Designing a minibinder against an ArnR1-like winged helix-turn-helix protein

The binder covers a mostly helical surface of an archaeal ArnR1-like winged helix-turn-helix domain-containing protein. Hydrophobic side chains lie among charged ones there, and the patch extends to a loop at the target's C-terminus.

Target sequence: MSEPSFSVDASVLIGEGGVKLLIALRMGATTIEEVARLSGLNERVARAKFNTLQELGLVKEKEGRITLSSKGKTILEEVILECLRT

The starting binder has 94 residues and meets this surface with two helices: DNNDPFLASMMDMMVIFYFMKGAKKIIKVYKEAVEKAKESGGGTEEQKEHIRRLKRKMRIMVFLMKKGKKKAGLEEDEEVNKLIKELEEKIKEQ

Backbone model:
């Protein structure tokens, strides 16, 4: 059925590359090229990570622009808060 | 413990300040975790996993701090750069 949401450490579930991609989108990137530049990922890697995150419902693409979904924003906030909660 | 509603905008305002404070704290926690693992002959699997999690947080924090210092105009700030360098050194330890 649906994949359960885990409360432990979302950065493990989506990987560091995924986290960097979400951060790039939060900073205002709207294209894979901008995501690659901001995240430090190769464009092919960035596209692959985007597709995976899209399957998870964390990002979306509309008319050539890519953005965070509501769920993606929530997951990113959780990752950042966990980093600060030592 | 409050989830700060301004985390989404941290990249825009005082984000570097928050992460500098977080960096100092996580470096201390990391040093304590490593010292405790040494007392257990290199660490139990639980201690090793804790250290791995701390390093993952440090890597994410370094990424955020590098972006944050650019936005804050602090690319040449000695304290910011020293903390980033120390985090990077701890990440590579083993």
């Amino acid at each position: 059925m649906s994949e359960p949401s885990f409360s432990v450490d979302a950065s493990v579930l989506i990987g560091e590359g995924g986290v960097k991609l979400l951060i790039a989108l939060r900073m205002g990137a709207t294209t894979i090229e901008e995501v690659a530049r901001l995240s430090g990922l190769n464009e092919r890697v960035a596209r692959a990570k985007f597709n995976t995150l899209q399957e998870l419902g964390l990002v979306k693409e509309k008319e050539g622009r890519i953005t965070l979904s509501s769920k993606g924003k929530t997951i990113l906030e959780e990752v950042i808060l966990e980093c600060l909660r030592t | 413990d409050n989830n700060d509603p301004f985390l989404a905008s941290m990249m825009d305002m005082m984000v570097i300040f928050y992460f500098m404070k977080g960096a100092k704290k996580i470096i201390k926690v990391y040093k304590e975790a490593v010292e405790k693992a040494k007392e257990s002959g290199g660490g139990t699997e639980e201690q090793k996993e804790h250290i791995r999690r701390l390093k993952r947080k440090m890597r994410i924090m370094v990424f955020l701090m590098k972006k944050g210092k650019k936005k804050a105009g602090l690319e040449e700030d000695e304290e910011v750069n020293k903390l980033i360098k120390e985090l990077e050194e701890k990440i590579k330890e083993q």

Every structure and binding effect here, however plausible, is a computed prediction and not a measurement. Each round makes substitutions in the reference, meaning the best design so far, and is judged against it. Substitutions always belong to the binder, and target residues are identified as such.

Round 1. M61L+K70A, applied to this binder, yields a tighter predicted binder of the target. On the second helix, M61 rests against target C83, whereas L61 has no lasting contact, and position 70 has none before or after. Elsewhere, binder L64 gains packing on target I80, and binder K25 gains a hydrogen bond to the backbone of target R85, so the helices may seat better. Both substitutions enter the reference.

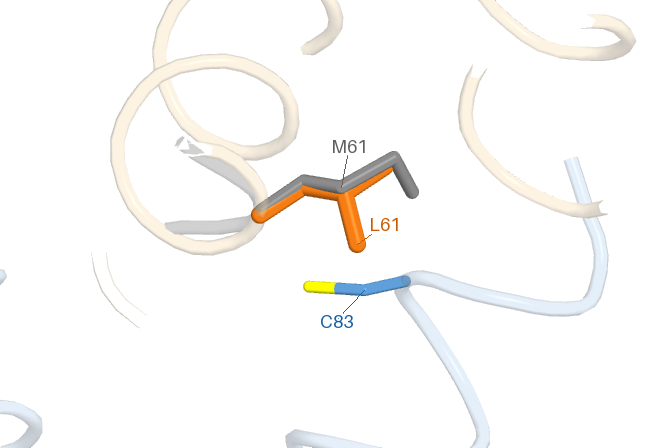
M61L beside target C83, with the old side chain gray, the new one orange and the target's residues blue. The close-ups each come from a single predicted structure, whose polar contacts are dashed; some don't hold up in repeat predictions, and the text doesn't count them.

Round 2. The model says D12E+Y18L+I26L+F63M greatly weakens the interface. In the reference, D12 forms a salt bridge with target R26, Y18 grazes target L84, I26 leans on target T86, and F63 lies against target K20, I23 and S39. The variant cannot be placed reliably, so its contacts are unknown. Trading a flat ring for flexible methionine is one plausible cost.

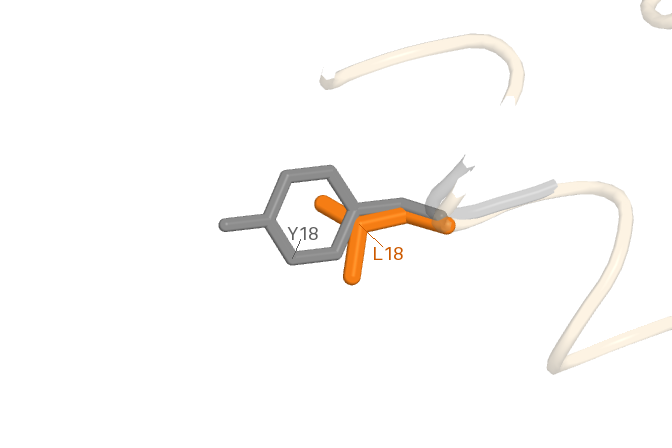
Y18L overlaid on the reference pose, with no target residue near enough to draw.

Round 3. What M11I+I26Y+I60Y+F63L produces is much weaker predicted binding, with no dependable placement. M11 had packed against target R26 and I80, and I60 against target V19 and C83. Tyrosine may be too bulky at 60, but the contacts at 26 and 63 are altered too, so the cause stays open.

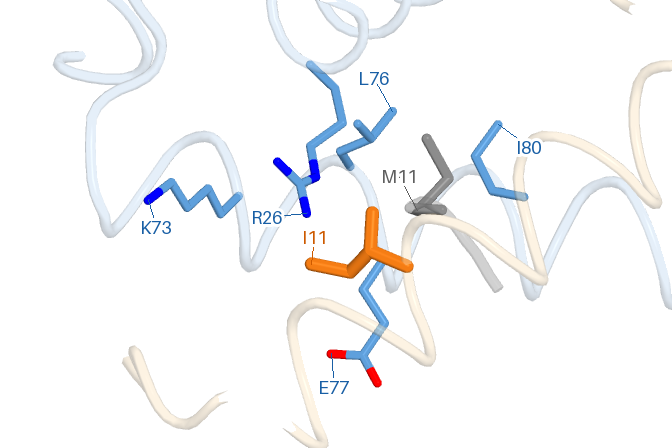
M11I among target R26, K73, L76, E77 and I80.

Round 4. When K25R+F63Y is applied, contact with the target should weaken sharply. Both changes look conservative, yet the model finds no convincing arrangement. Arginine brings a broader tip to the place where K25 bonds to the backbone of target R85. Tyrosine adds a hydroxyl, which is costly to bury without a partner, to the ring beside target I23. Either could be responsible.

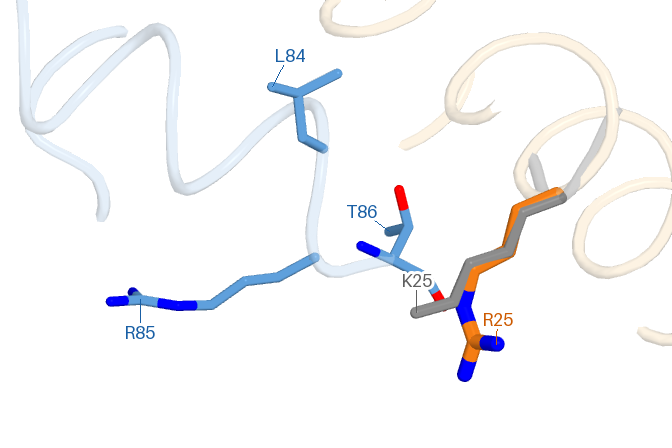
K25R overlaid on the reference pose, near target L84, R85 and T86.

Round 5. Swapping in M10Y+M11L+K57Y is predicted to leave a far weaker binder, and its position on the target becomes uncertain. K57 had formed a salt bridge with target E82 while lying along target C83 and T86, and tyrosine cannot supply that charge. The two methionines, which touched target L84, R26 and I80, are also gone.

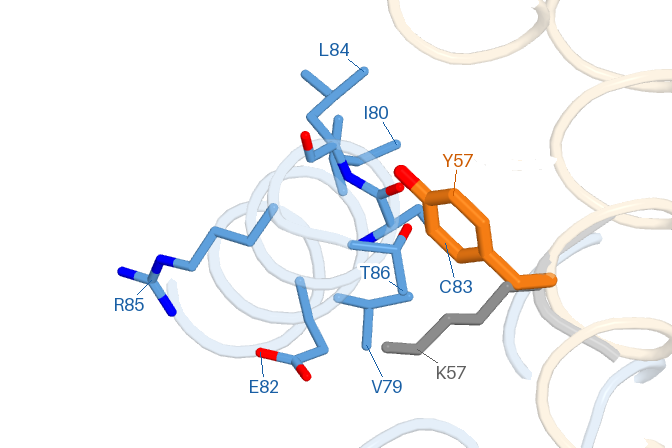
K57Y overlaid on the reference pose, near target E82, C83 and T86.

Round 6. L7R+K57D yields a much looser predicted binder, with no trustworthy bound structure. Aspartate puts a negative charge where K57 paired with target E82, which would probably turn attraction into repulsion. Arginine also replaces a hydrophobic contact between L7 and target L81.

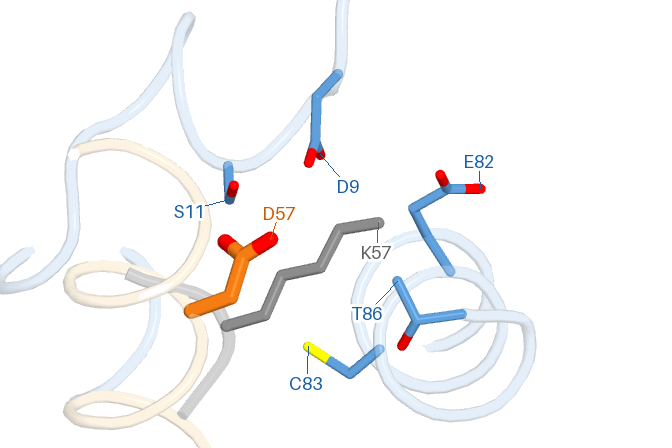
K57D overlaid on the reference pose, near target D9, S11, E82, C83 and T86.

Round 7. According to the model, M11L+D12E+R59K+F63M severely weakens the interface, leaving the placement unresolved. D12 and R59 had formed salt bridges with target R26 and E16, respectively. Their replacements keep the charges but change the reach, which can matter as much. The F63 ring is removed as well.

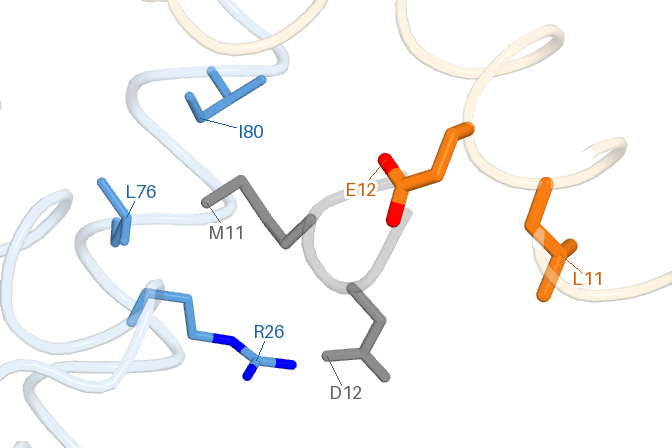
M11L+D12E overlaid on the reference pose, near target R26, L76 and I80.

Round 8. M11W+K25Y+R56N produces far weaker computed binding and no credible pose. R56 had hydrogen-bonded to target S11 and covered target V12, a span that asparagine may be too short to match. Large rings also replace the flexible M11 and K25, so crowding is another candidate.

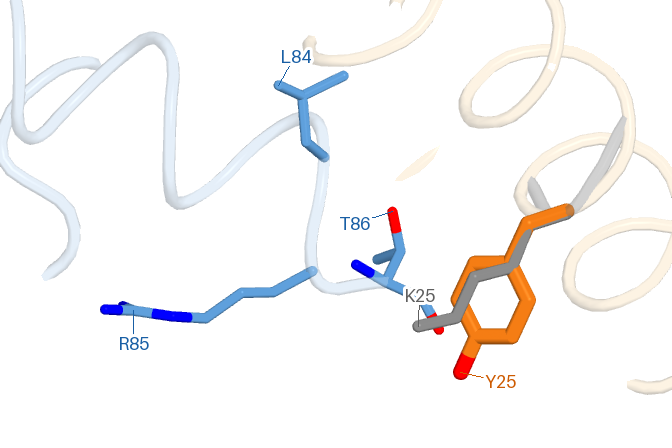
K25Y overlaid on the reference pose, near target L84, R85 and T86.

Round 9. With R59Y+L64W applied, contact with the target should weaken greatly. Tyrosine gives up the salt bridge to target E16, and tryptophan may overfill the space L64 occupies against target I23 and I80. The model cannot position this variant with confidence, so both explanations are inferences.

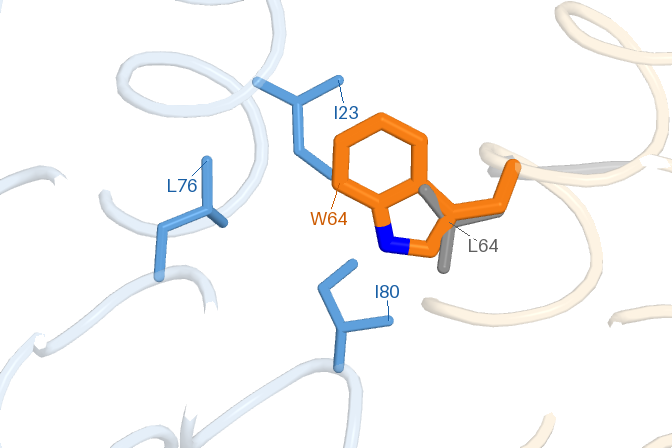
L64W overlaid on the reference pose, near target I23, L76 and I80.

Round 10. Swapping in Y18T+E46A+E49A should leave a stronger binder of the target. T18 only brushes target L84, as Y18 did, and positions 46 and 49 make no regular contact either way. Binder M11 even loses its packing on target R26, so contacts do not explain the gain. Alanine favors helices and may steady the second one. All three substitutions are carried forward.

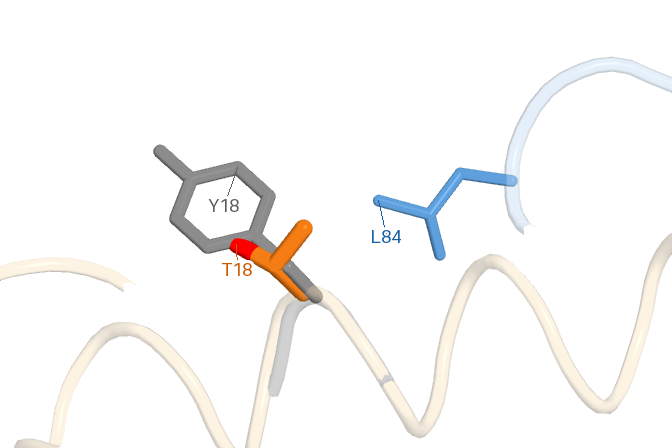
Y18T beside target L84.

Round 11. L7F+K25R+L61V+L64T yields a far looser predicted binder that cannot be placed reliably. Threonine is smaller and more polar than L64, probably a poor match for target I23 and I80. Both threonine and valine also branch close to the backbone, which helices disfavor. The contacts of L7, now with target R26, and of K25 with target T86 may suffer too.

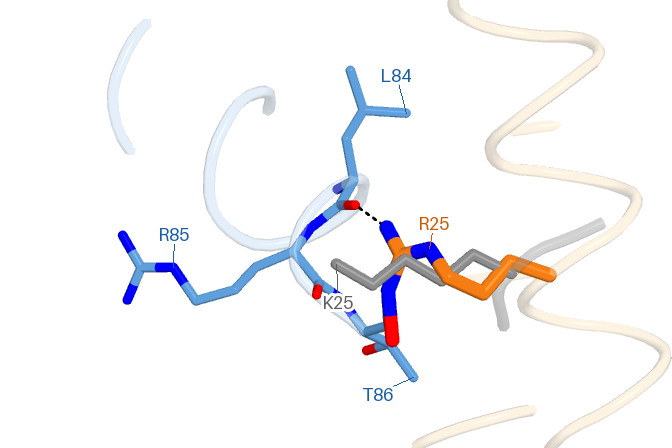
K25R near target L84, R85 and T86.

Round 12. The model says I26A+V62L+G68Y weakens the interface. Y68 reaches target M27, which glycine did not, and binder L61 picks up target C83. However, A26 no longer meets target T86, and binder R56 loses its hydrogen bond to target S11. Position 62 stays out of contact. The losses appear to outweigh the gains.

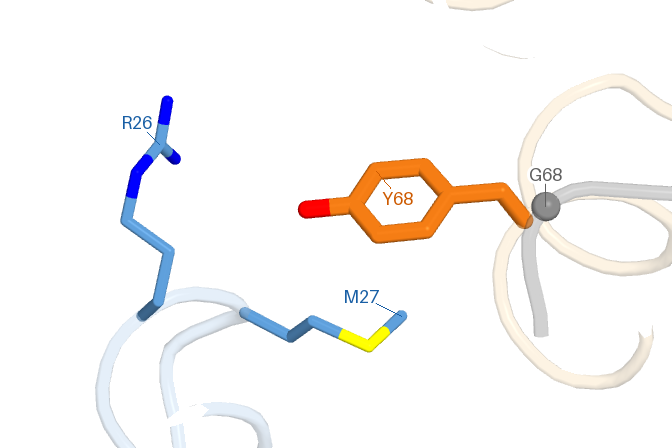
G68Y beside target R26 and M27.

Round 13. What F6M+I26A+K67P produces is much weaker predicted binding, without a settled pose. K67 had lain against target M27 and hydrogen-bonded to the backbone of target L38. Proline cannot donate that bond and tends to break helices, making it a natural suspect, although F6, which met target E77, and I26 change alongside it.

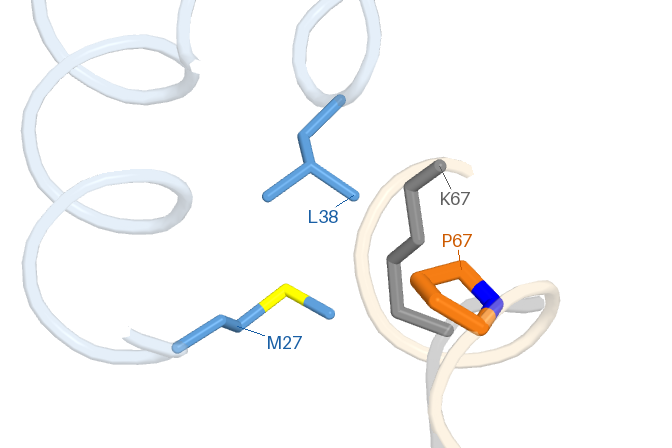
K67P overlaid on the reference pose, near target M27 and L38.

Round 14. When D1Q+F19L+F63H is applied, contact with the target should fall off steeply, and the modelled placement is doubtful. D1 had no steady partner, and F19 only skimmed target I80 and L84. That points tentatively to position 63, where histidine keeps a ring but is smaller and more polar than phenylalanine.

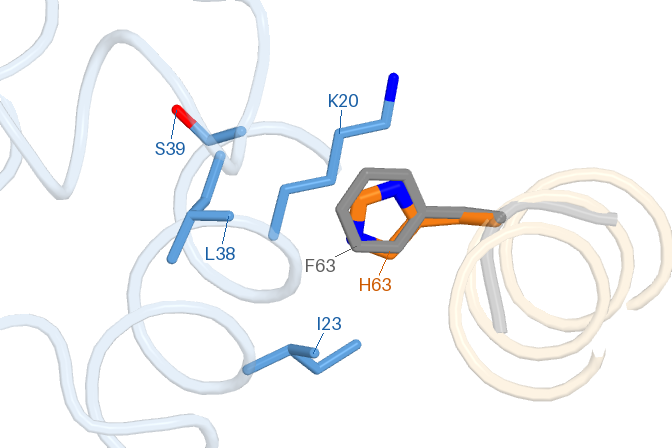
F63H overlaid on the reference pose, near target K20, I23, L38 and S39.

Round 15. Swapping in L7F+G22R+K25Q+R59K is expected to leave a much weaker binder. New contacts do form: F7 adds target L76, and R22 bonds to the backbone of target C83 and R85. But K59 touches target E16 without the salt bridge, Q25 scarcely reaches target T86, and binder R56 loses its bond to target S11. The added contacts apparently cannot replace these.

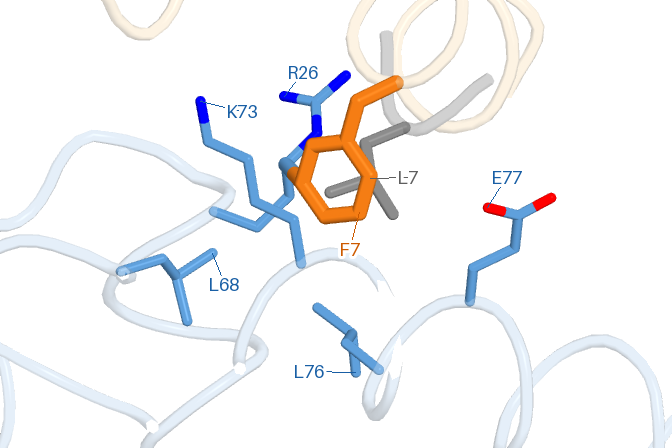
L7F among target R26, L68, K73, L76 and E77.

Round 16. D1E+L7Q+I26L+K57N yields a looser predicted binder. N57 still touches target C83 but loses both the salt bridge and the backbone hydrogen bond to target E82. Q7 and L26 make only glancing contact with target R26 and T86, respectively, and position 1 remains unengaged. The lost charge pair is a likely contributor, consistent with rounds 5 and 6.

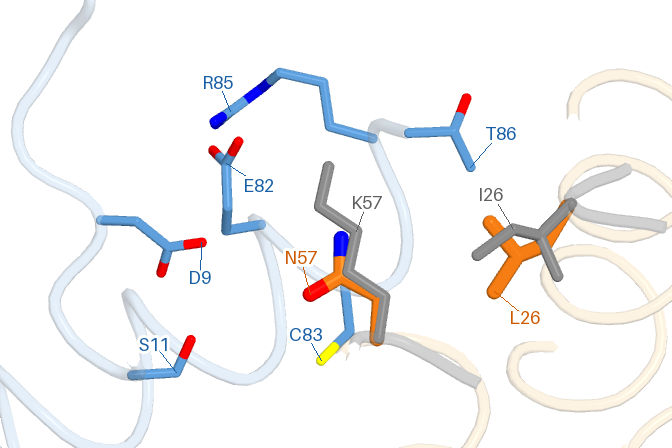
K57N+I26L near target E82, C83, R85 and T86.

Round 17. The model says D4N+F17M+E39A+G68Y strengthens the interface. Y68 again lays its ring against target M27, a good hydrophobic partner, and binder R56 adds packing on target E16. None of the other three new residues has a steady contact. Since G68Y also appears in round 12, its value may depend on its companions, and here I26 is retained. All four substitutions join the reference.

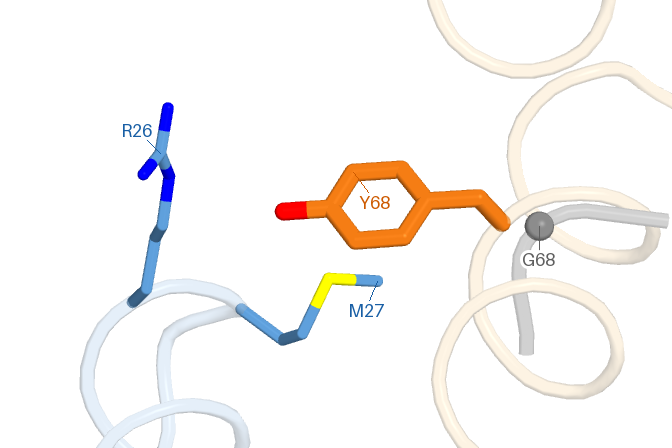
G68Y beside target R26 and M27.

Round 18. F19V+L61F+F63Y produces far weaker predicted binding, and no reliable complex emerges. Valine shortens a side chain that packed on target I80, while phenylalanine adds bulk where L61 just grazed target L84. F63Y recurs from round 4 with different companions and the same outcome, which adds to the suspicion against it.

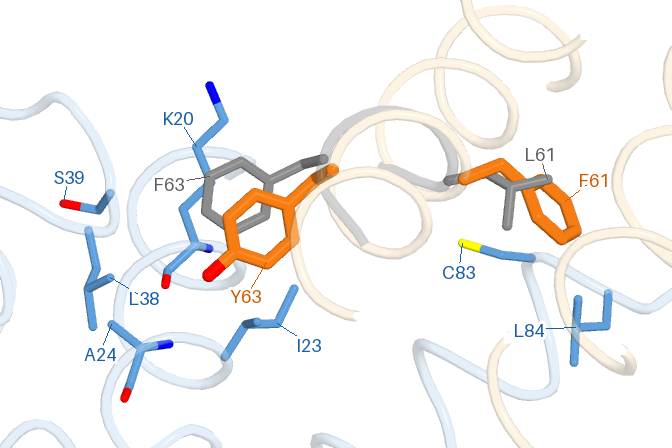
F63Y+L61F overlaid on the reference pose, near target K20, I23, S39, C83 and L84.

The best design is that of round 17, carrying D4N+F17M+Y18T+E39A+E46A+E49A+M61L+G68Y+K70A. It is predicted to bind far better than the start, and its modelled interface is confident.

Final sequence: DNNNPFLASMMDMMVIMTFMKGAKKIIKVYKEAVEKAKASGGGTEAQKAHIRRLKRKMRILVFLMKKYKAKAGLEEDEEVNKLIKELEEKIKEQ

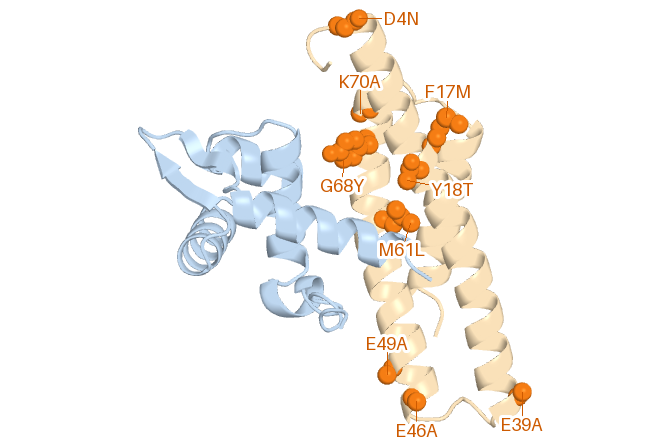
The whole final complex, with the target pale blue, the binder pale orange and side chains that differ from the start as orange spheres.

The predictions favor a binder whose second helix carries most of the interface. At its center they favor phenylalanine at 63 against target K20, I23 and S39, leucine at 64 against target I23 and I80, and isoleucine at 60 against target C83. Long, positively charged side chains surround these: R56 for target S11 and V12, K57 for target E82, R59 for target E16, and K67 for the backbone of target L38. Binder Y68 and K71 cover target M27. From the first helix, F19 meets target I80, while K25 and V29 meet target T86.

The predictions argue against replacing F63, even with another ring, against resizing the residues at 60 and 64, against shortening or neutralizing the basic side chains, and against proline at 67. Because substitutions always come in groups, these preferences are inferred from patterns and not isolated. The favored changes fall at the edge of the interface or away from it, leaving the hydrophobic center and its flanking charge pairs in place.